User: The target is a UspA domain-containing protein from Mollusca.

Target sequence: MAEQRNVLIAMDESHHSDDAFQFYMRNVHRKTDHVVLLYVPEYHTIIQSPMVMTDVSVVTDLLQEEEKRIKGFLEQLGQKLKAAGIGGKVKSVGGTPGEVICKVTNDEQAHLVVIGSRGMGTIRRTLLGSVSDYIMHHSHVPVLVCKHPDTHKH

Starting binder: MRIFFAGDLKVVQFLSEGEEILIIVEEDKNDKSPEPWYFIFAFNGHGKLLETDYVLDRSLRYDFSMVMKQYGLTKEERERVLRELGI

All structures and binding changes here are computed predictions, unconfirmed by measurement.

What does H46N do in the first round?

Model: Predicted binding is essentially unchanged. His46, in a binder loop, only grazes the target around Ile47 to Pro50, and the smaller asparagine just brushes Ser49, so neither appears to contribute much. The starting binder remains the parent sequence.

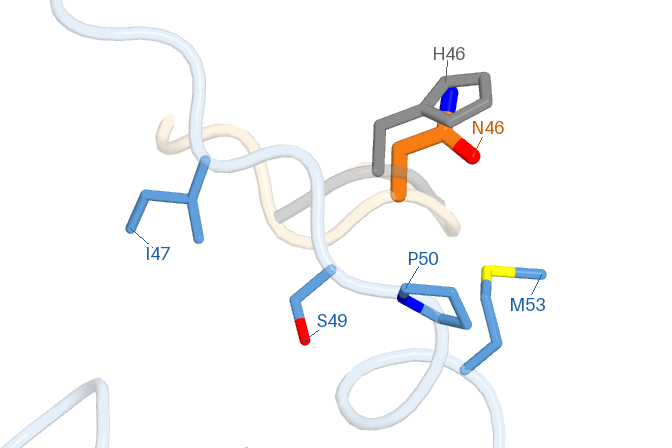
H46N near target Ile47, Ser49, Pro50 and Met53, with the old side chain gray, the new one orange and target residues blue. The close-ups each come from a single predicted structure, whose polar contacts are dashed; the text follows the consensus of the predictions, so the two can differ.

User: What about G47M with D53Y?

Model: Predicted affinity falls sharply. Asp53, on binder strand 5, forms salt bridges with target Lys89 and Lys91, whereas tyrosine merely rests against Lys91. Methionine at loop position 47 finds no lasting partner. Losing the charge pairing is a plausible cause, though the two edits cannot be separated.

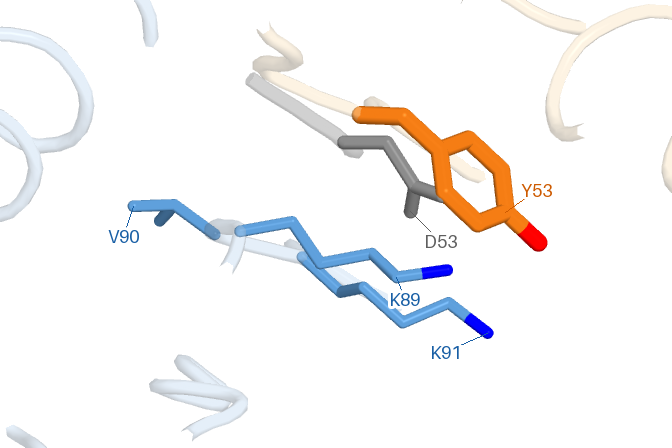
D53Y beside target Lys89, Val90 and Lys91.

User: And E20N with L50M?

Model: Predicted binding is reduced. Position 20, on binder strand 3, has no stable target contact with either residue. On strand 5, Met50 loses the backbone hydrogen bond that Leu50 makes to target Gly94, which may loosen the pairing between the two chains.

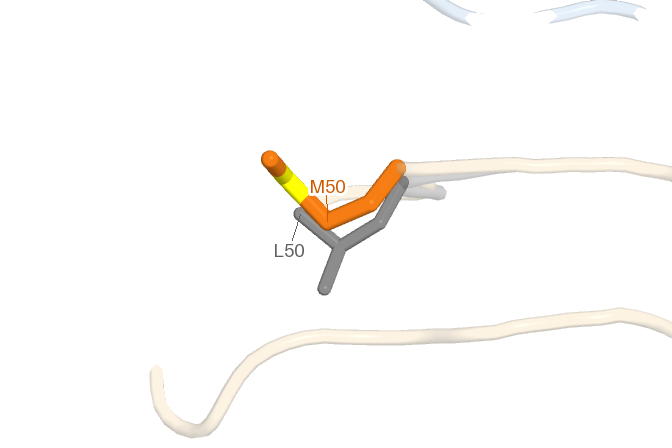
L50M, with no target residue close enough to be drawn.

User: How do E26P and L50F fare together?

Model: They are computed to be strongly unfavorable, and the binder cannot be placed reliably. In the parent sequence, Glu26 on strand 3 pairs with target Lys71, and Leu50 bonds to target Gly94. Proline may distort its strand, or phenylalanine may crowd the interface.

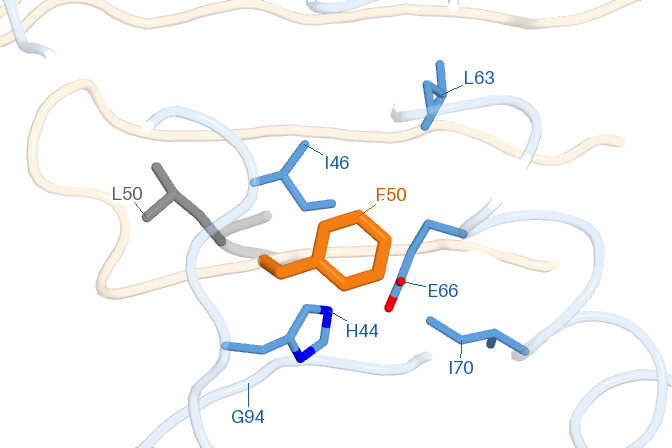
L50F among target His44, Ile46, Leu63, Glu66, Ile70 and Gly94.

User: What happens with F39Y?

Model: Predicted affinity stays about level. Phe39, on binder strand 4, lies against target Lys71, Leu74 and Glu75. Tyrosine adds a hydrogen bond to Glu75 but gives up the Leu74 contact, apparently an even trade. The edit is not kept.

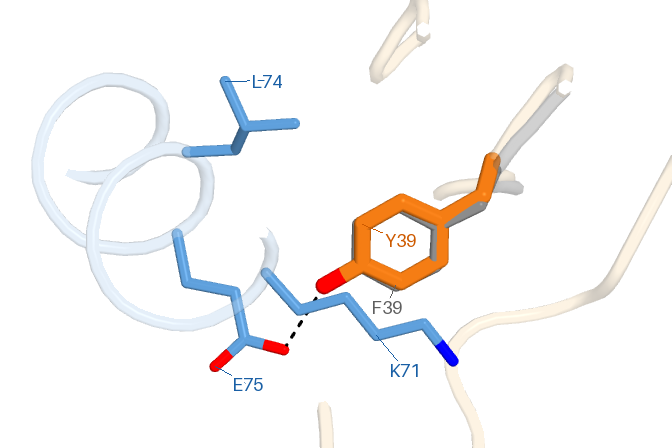
F39Y against target Lys71, Leu74 and Glu75.

User: And Q70D?

Model: Predicted binding is about the same, so the parent sequence stands. Gln70, on the binder's first helix, only skims target Lys91, Lys103 and Asp107. Aspartate puts a like charge near Asp107, but the position seems too peripheral for that to matter.

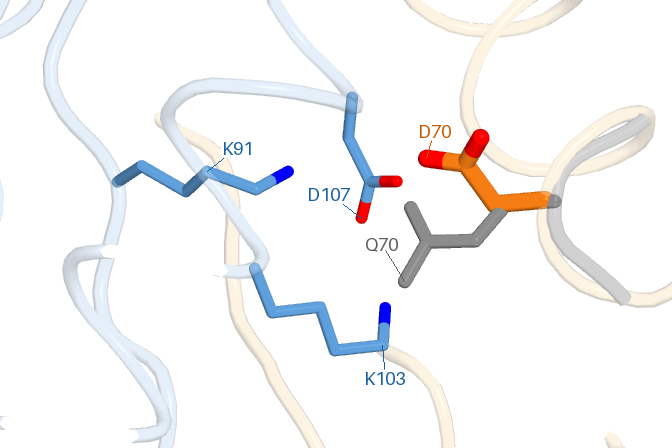
Q70D near target Lys91, Lys103 and Asp107.

User: What does the round with G47L and K48F give?

Model: The variant is far inferior by the score, with no dependable binding geometry. In the parent sequence, these loop residues sit lightly against the target, Gly47 near Met53 and Leu62, and Lys48 near Thr45. Both variants replacing Gly47 fare badly, so the loop may need glycine's small size or flexibility, but each includes another edit.

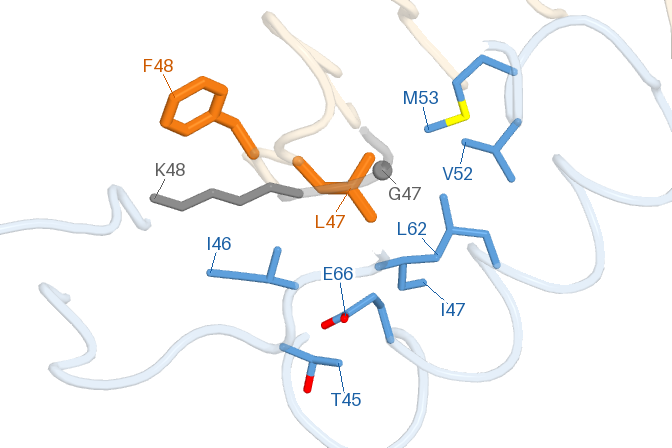
G47L and K48F laid onto the earlier design's pose, near target Thr45, Ile47, Val52, Met53 and Leu62.

User: How about A6D?

Model: Predicted affinity is largely unchanged. Ala6, on binder strand 1, makes a nonpolar contact with target Val56, while aspartate only glances off Val56, Ser57 and Thr60. That small contact appears dispensable, though alanine stays.

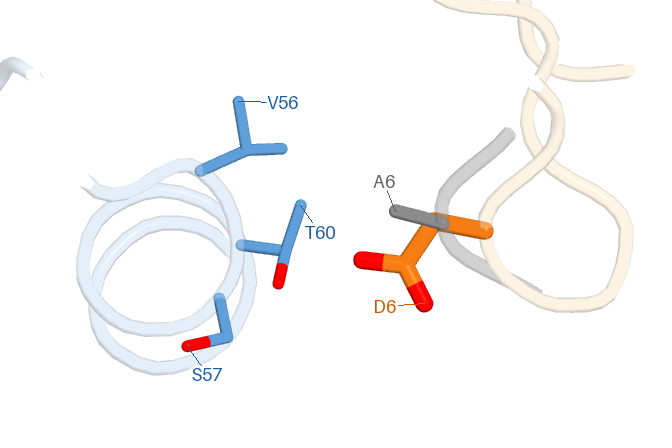
A6D near target Val56, Ser57 and Thr60.

User: What does E51Q do?

Model: Predicted binding is improved, and this variant becomes the parent sequence. Glu51, on binder strand 5, forms a salt bridge with target Lys91 and leans on Val93. Glutamine, similar in size but neutral, touches them only lightly in this model. The contacts do not explain the gain.

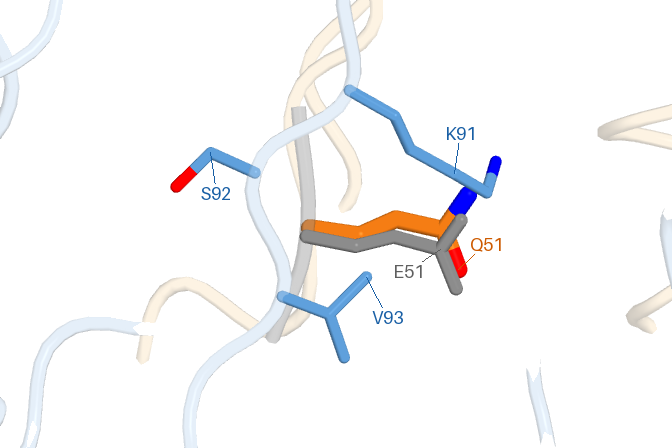
E51Q beside target Lys91, Ser92 and Val93.

User: And Q51R at the same position?

Model: Predicted affinity is lower, so Gln51 stays. In place of glutamine's light contacts, arginine brings a positive charge near target Lys103, and the binder shifts. Repulsion may contribute. So far, the neutral side chain is preferred here over either charge.

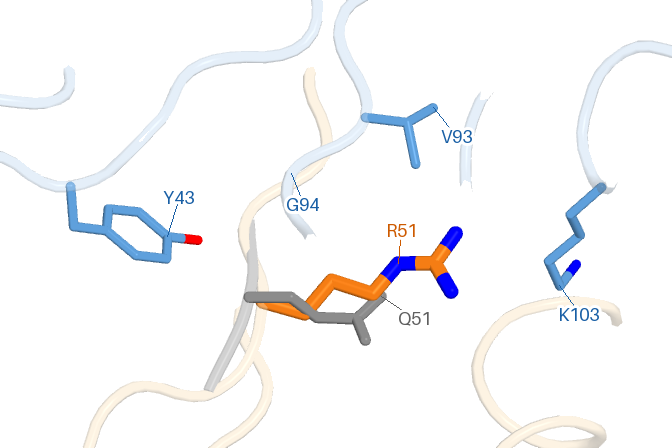
Q51R, with the old binder laid onto the new pose, near target Tyr43, Val93, Gly94 and Lys103.

User: What about G45L with T52Q?

Model: The pair is computed to be unfavorable. In the binder loop, Leu45 reaches target Met53, where glycine hardly engages the target. On strand 5, Gln52 keeps threonine's contact with target Leu74 and its backbone bond to Ser92. Contacts rearrange along binder strands 1 to 3, but nothing clearly accounts for the loss.

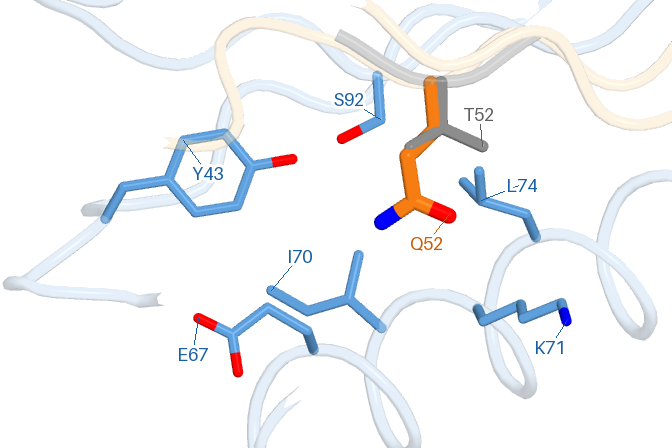
T52Q among target Tyr43, Glu67, Ile70, Lys71, Leu74 and Ser92.

User: How does E26D with F39Q compare?

Model: It is inferior by the score. The shorter Asp26 loses glutamate's salt bridge to target Lys71. Gln39 hydrogen-bonds to target Glu67 instead of covering Lys71, Leu74 and Glu75 as the ring does, and the binder moves. Either edit could weaken the modelled grip on this target helix.

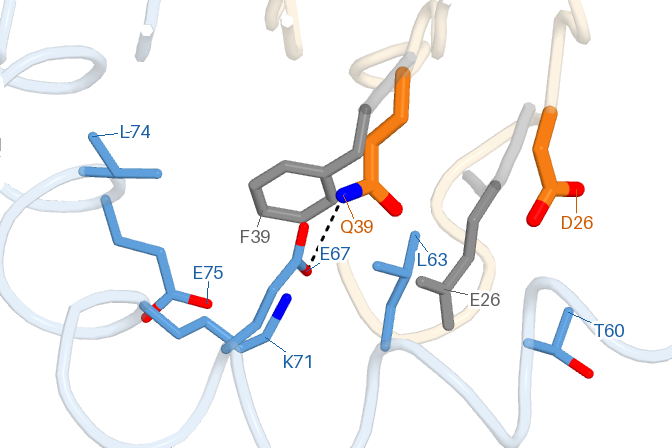
F39Q and E26D near target Thr60, Glu67, Lys71, Leu74 and Glu75.

User: And W37V with Q51I?

Model: Predicted binding is greatly reduced. Trp37, on binder strand 4, lies against target Lys82, which the small valine scarcely reaches. Ile51, like glutamine, only skims target Lys91 to Val93. That points to the lost aromatic surface, although W37V is not tested alone.

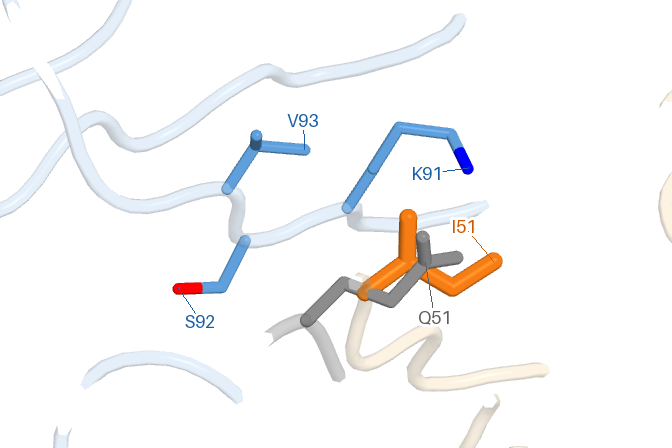
Q51I beside target Lys91, Ser92 and Val93.

User: What comes of E20L with D31I?

Model: Predicted affinity holds roughly steady, and neither edit is carried forward. Binder position 20 loses only a faint contact with target Met51. At loop position 31, aspartate's salt bridge to target Lys82 gives way to isoleucine resting on Glu75, while binder Trp37 gains contact with target Gly78. The new packing may offset the lost charge pair.

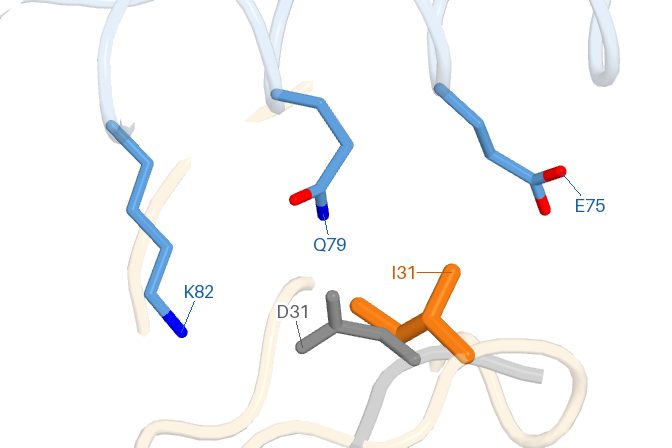
D31I near target Glu75, Gln79 and Lys82.

User: How about D28E with Y54F?

Model: Predicted affinity falls. Binder loop position 28 stays negative beside target Glu75 but no longer nestles against it. On strand 5, Phe54 keeps the backbone bond to target Val90 and most of tyrosine's packing, yet loses Gly78. Binder Asp31 also loses its bridge to target Lys82. These small losses may add up, with neither edit singled out.

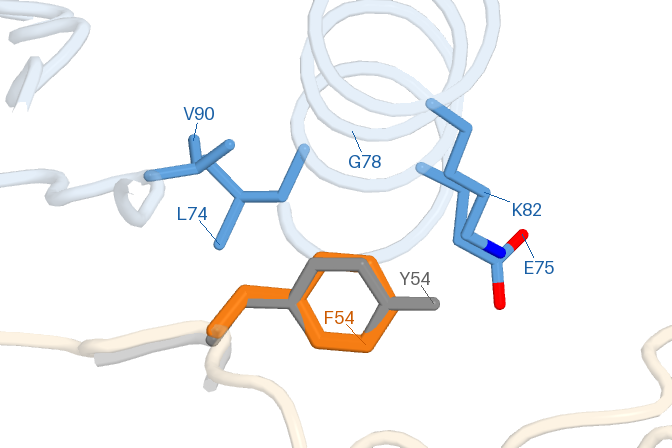
Y54F among target Leu74, Glu75, Gly78, Lys82 and Val90.

User: What do E20I and T52W do?

Model: Predicted affinity is much lower, and the model settles on no trustworthy placement. In the parent sequence, Glu20 hardly meets target Met51, whereas Thr52 sits against target Leu74 and bonds to the Ser92 backbone. Tryptophan may be too bulky for that space, though E20I could also contribute.

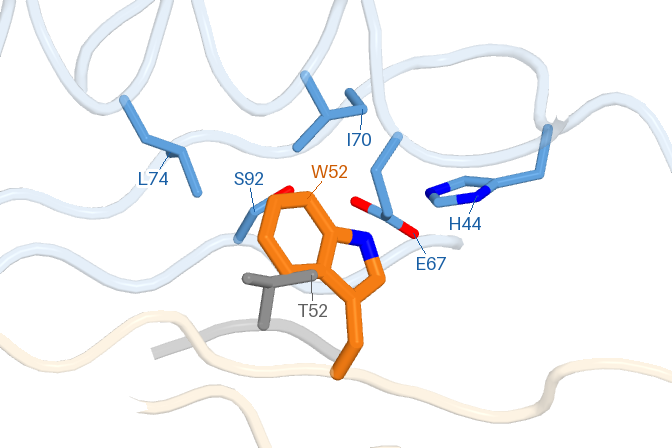
T52W laid onto the earlier design's pose, near target His44, Glu67, Ile70, Leu74 and Ser92.

User: And the round with E17N and F41D?

Model: Predicted affinity rises, and both edits join the parent sequence. Phe41, on binder strand 4, lies against target Leu63, Glu67 and Lys71, while aspartate forms a salt bridge with Lys71. Binder Leu49 also gains contact with target Tyr43. Loop position 17 makes no lasting contact before or after, so the new charge pair is the likelier cause, though it is not isolated.

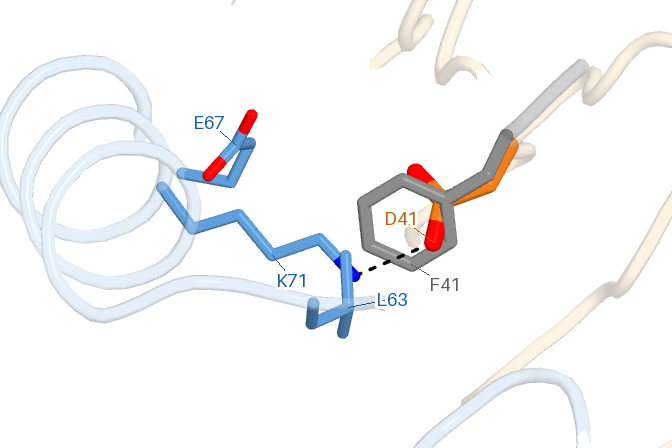
F41D near target Leu63, Glu67 and Lys71.

User: What does A6K do?

Model: Predicted binding is effectively unchanged, so the edit is dropped. Lysine exchanges alanine's contact with target Val56 for a hydrogen bond to Ser57. Together with A6D, this suggests that binder position 6 tolerates either charge.

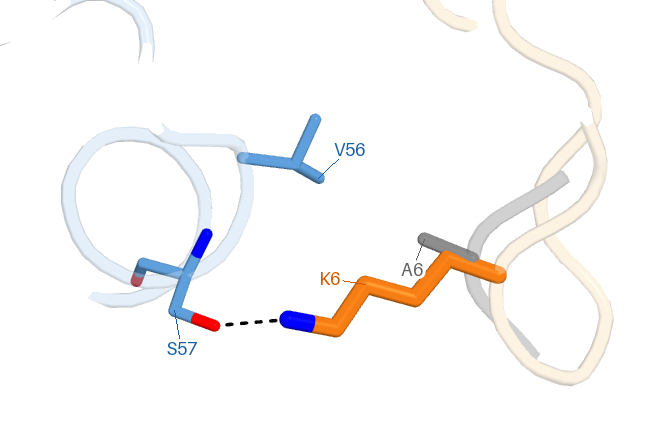
A6K beside target Val56 and Ser57.

User: Which design is best overall, and what does this target want from a binder?

Model: The best carries E17N, F41D and E51Q. Its predicted binding is greatly improved over the start, and its interface is modelled with confidence.

Final binder: MRIFFAGDLKVVQFLSNGEEILIIVEEDKNDKSPEPWYFIDAFNGHGKLLQTDYVLDRSLRYDFSMVMKQYGLTKEERERVLRELGI

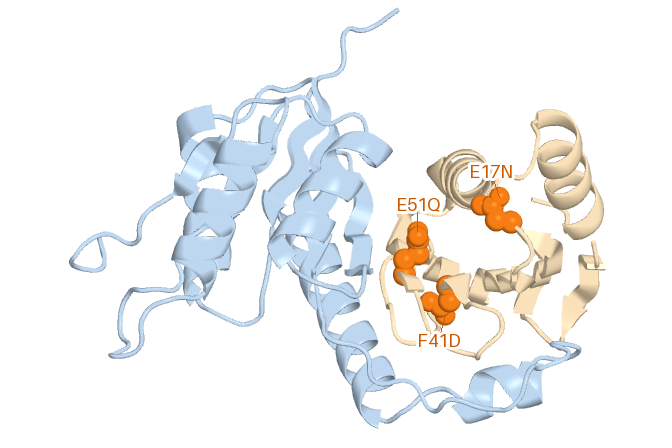
The whole final complex, with the target pale blue, the binder pale orange and side chains that differ from the start as orange spheres.

The predictions favor a binder whose strand 5 pairs with the target backbone, joining Leu50, Thr52 and Tyr54 to target Gly94, Ser92 and Val90, respectively. Along that strand, they prefer neutral glutamine at 51 over glutamate or arginine, the only gain traced to a single edit. Paired edits suggest keeping leucine at 50, a compact residue at 52, aspartate at 53 for target Lys89 and Lys91, and tyrosine at 54.

Against the neighboring target helix, the predictions favor tryptophan at binder position 37 for Lys82, an aromatic ring at 39 for Lys71 and Glu75, and probably aspartate at 41 for Lys71. Binder positions 6, 31, 46 and 70 tolerate the replacements tried without benefit.

The predictions argue against arginine at 51 and, less certainly because the edits come in pairs, against large side chains at 45, 47, 48 or 52 and proline at 26. An added hydrogen bond or nonpolar contact does not by itself ensure higher predicted affinity.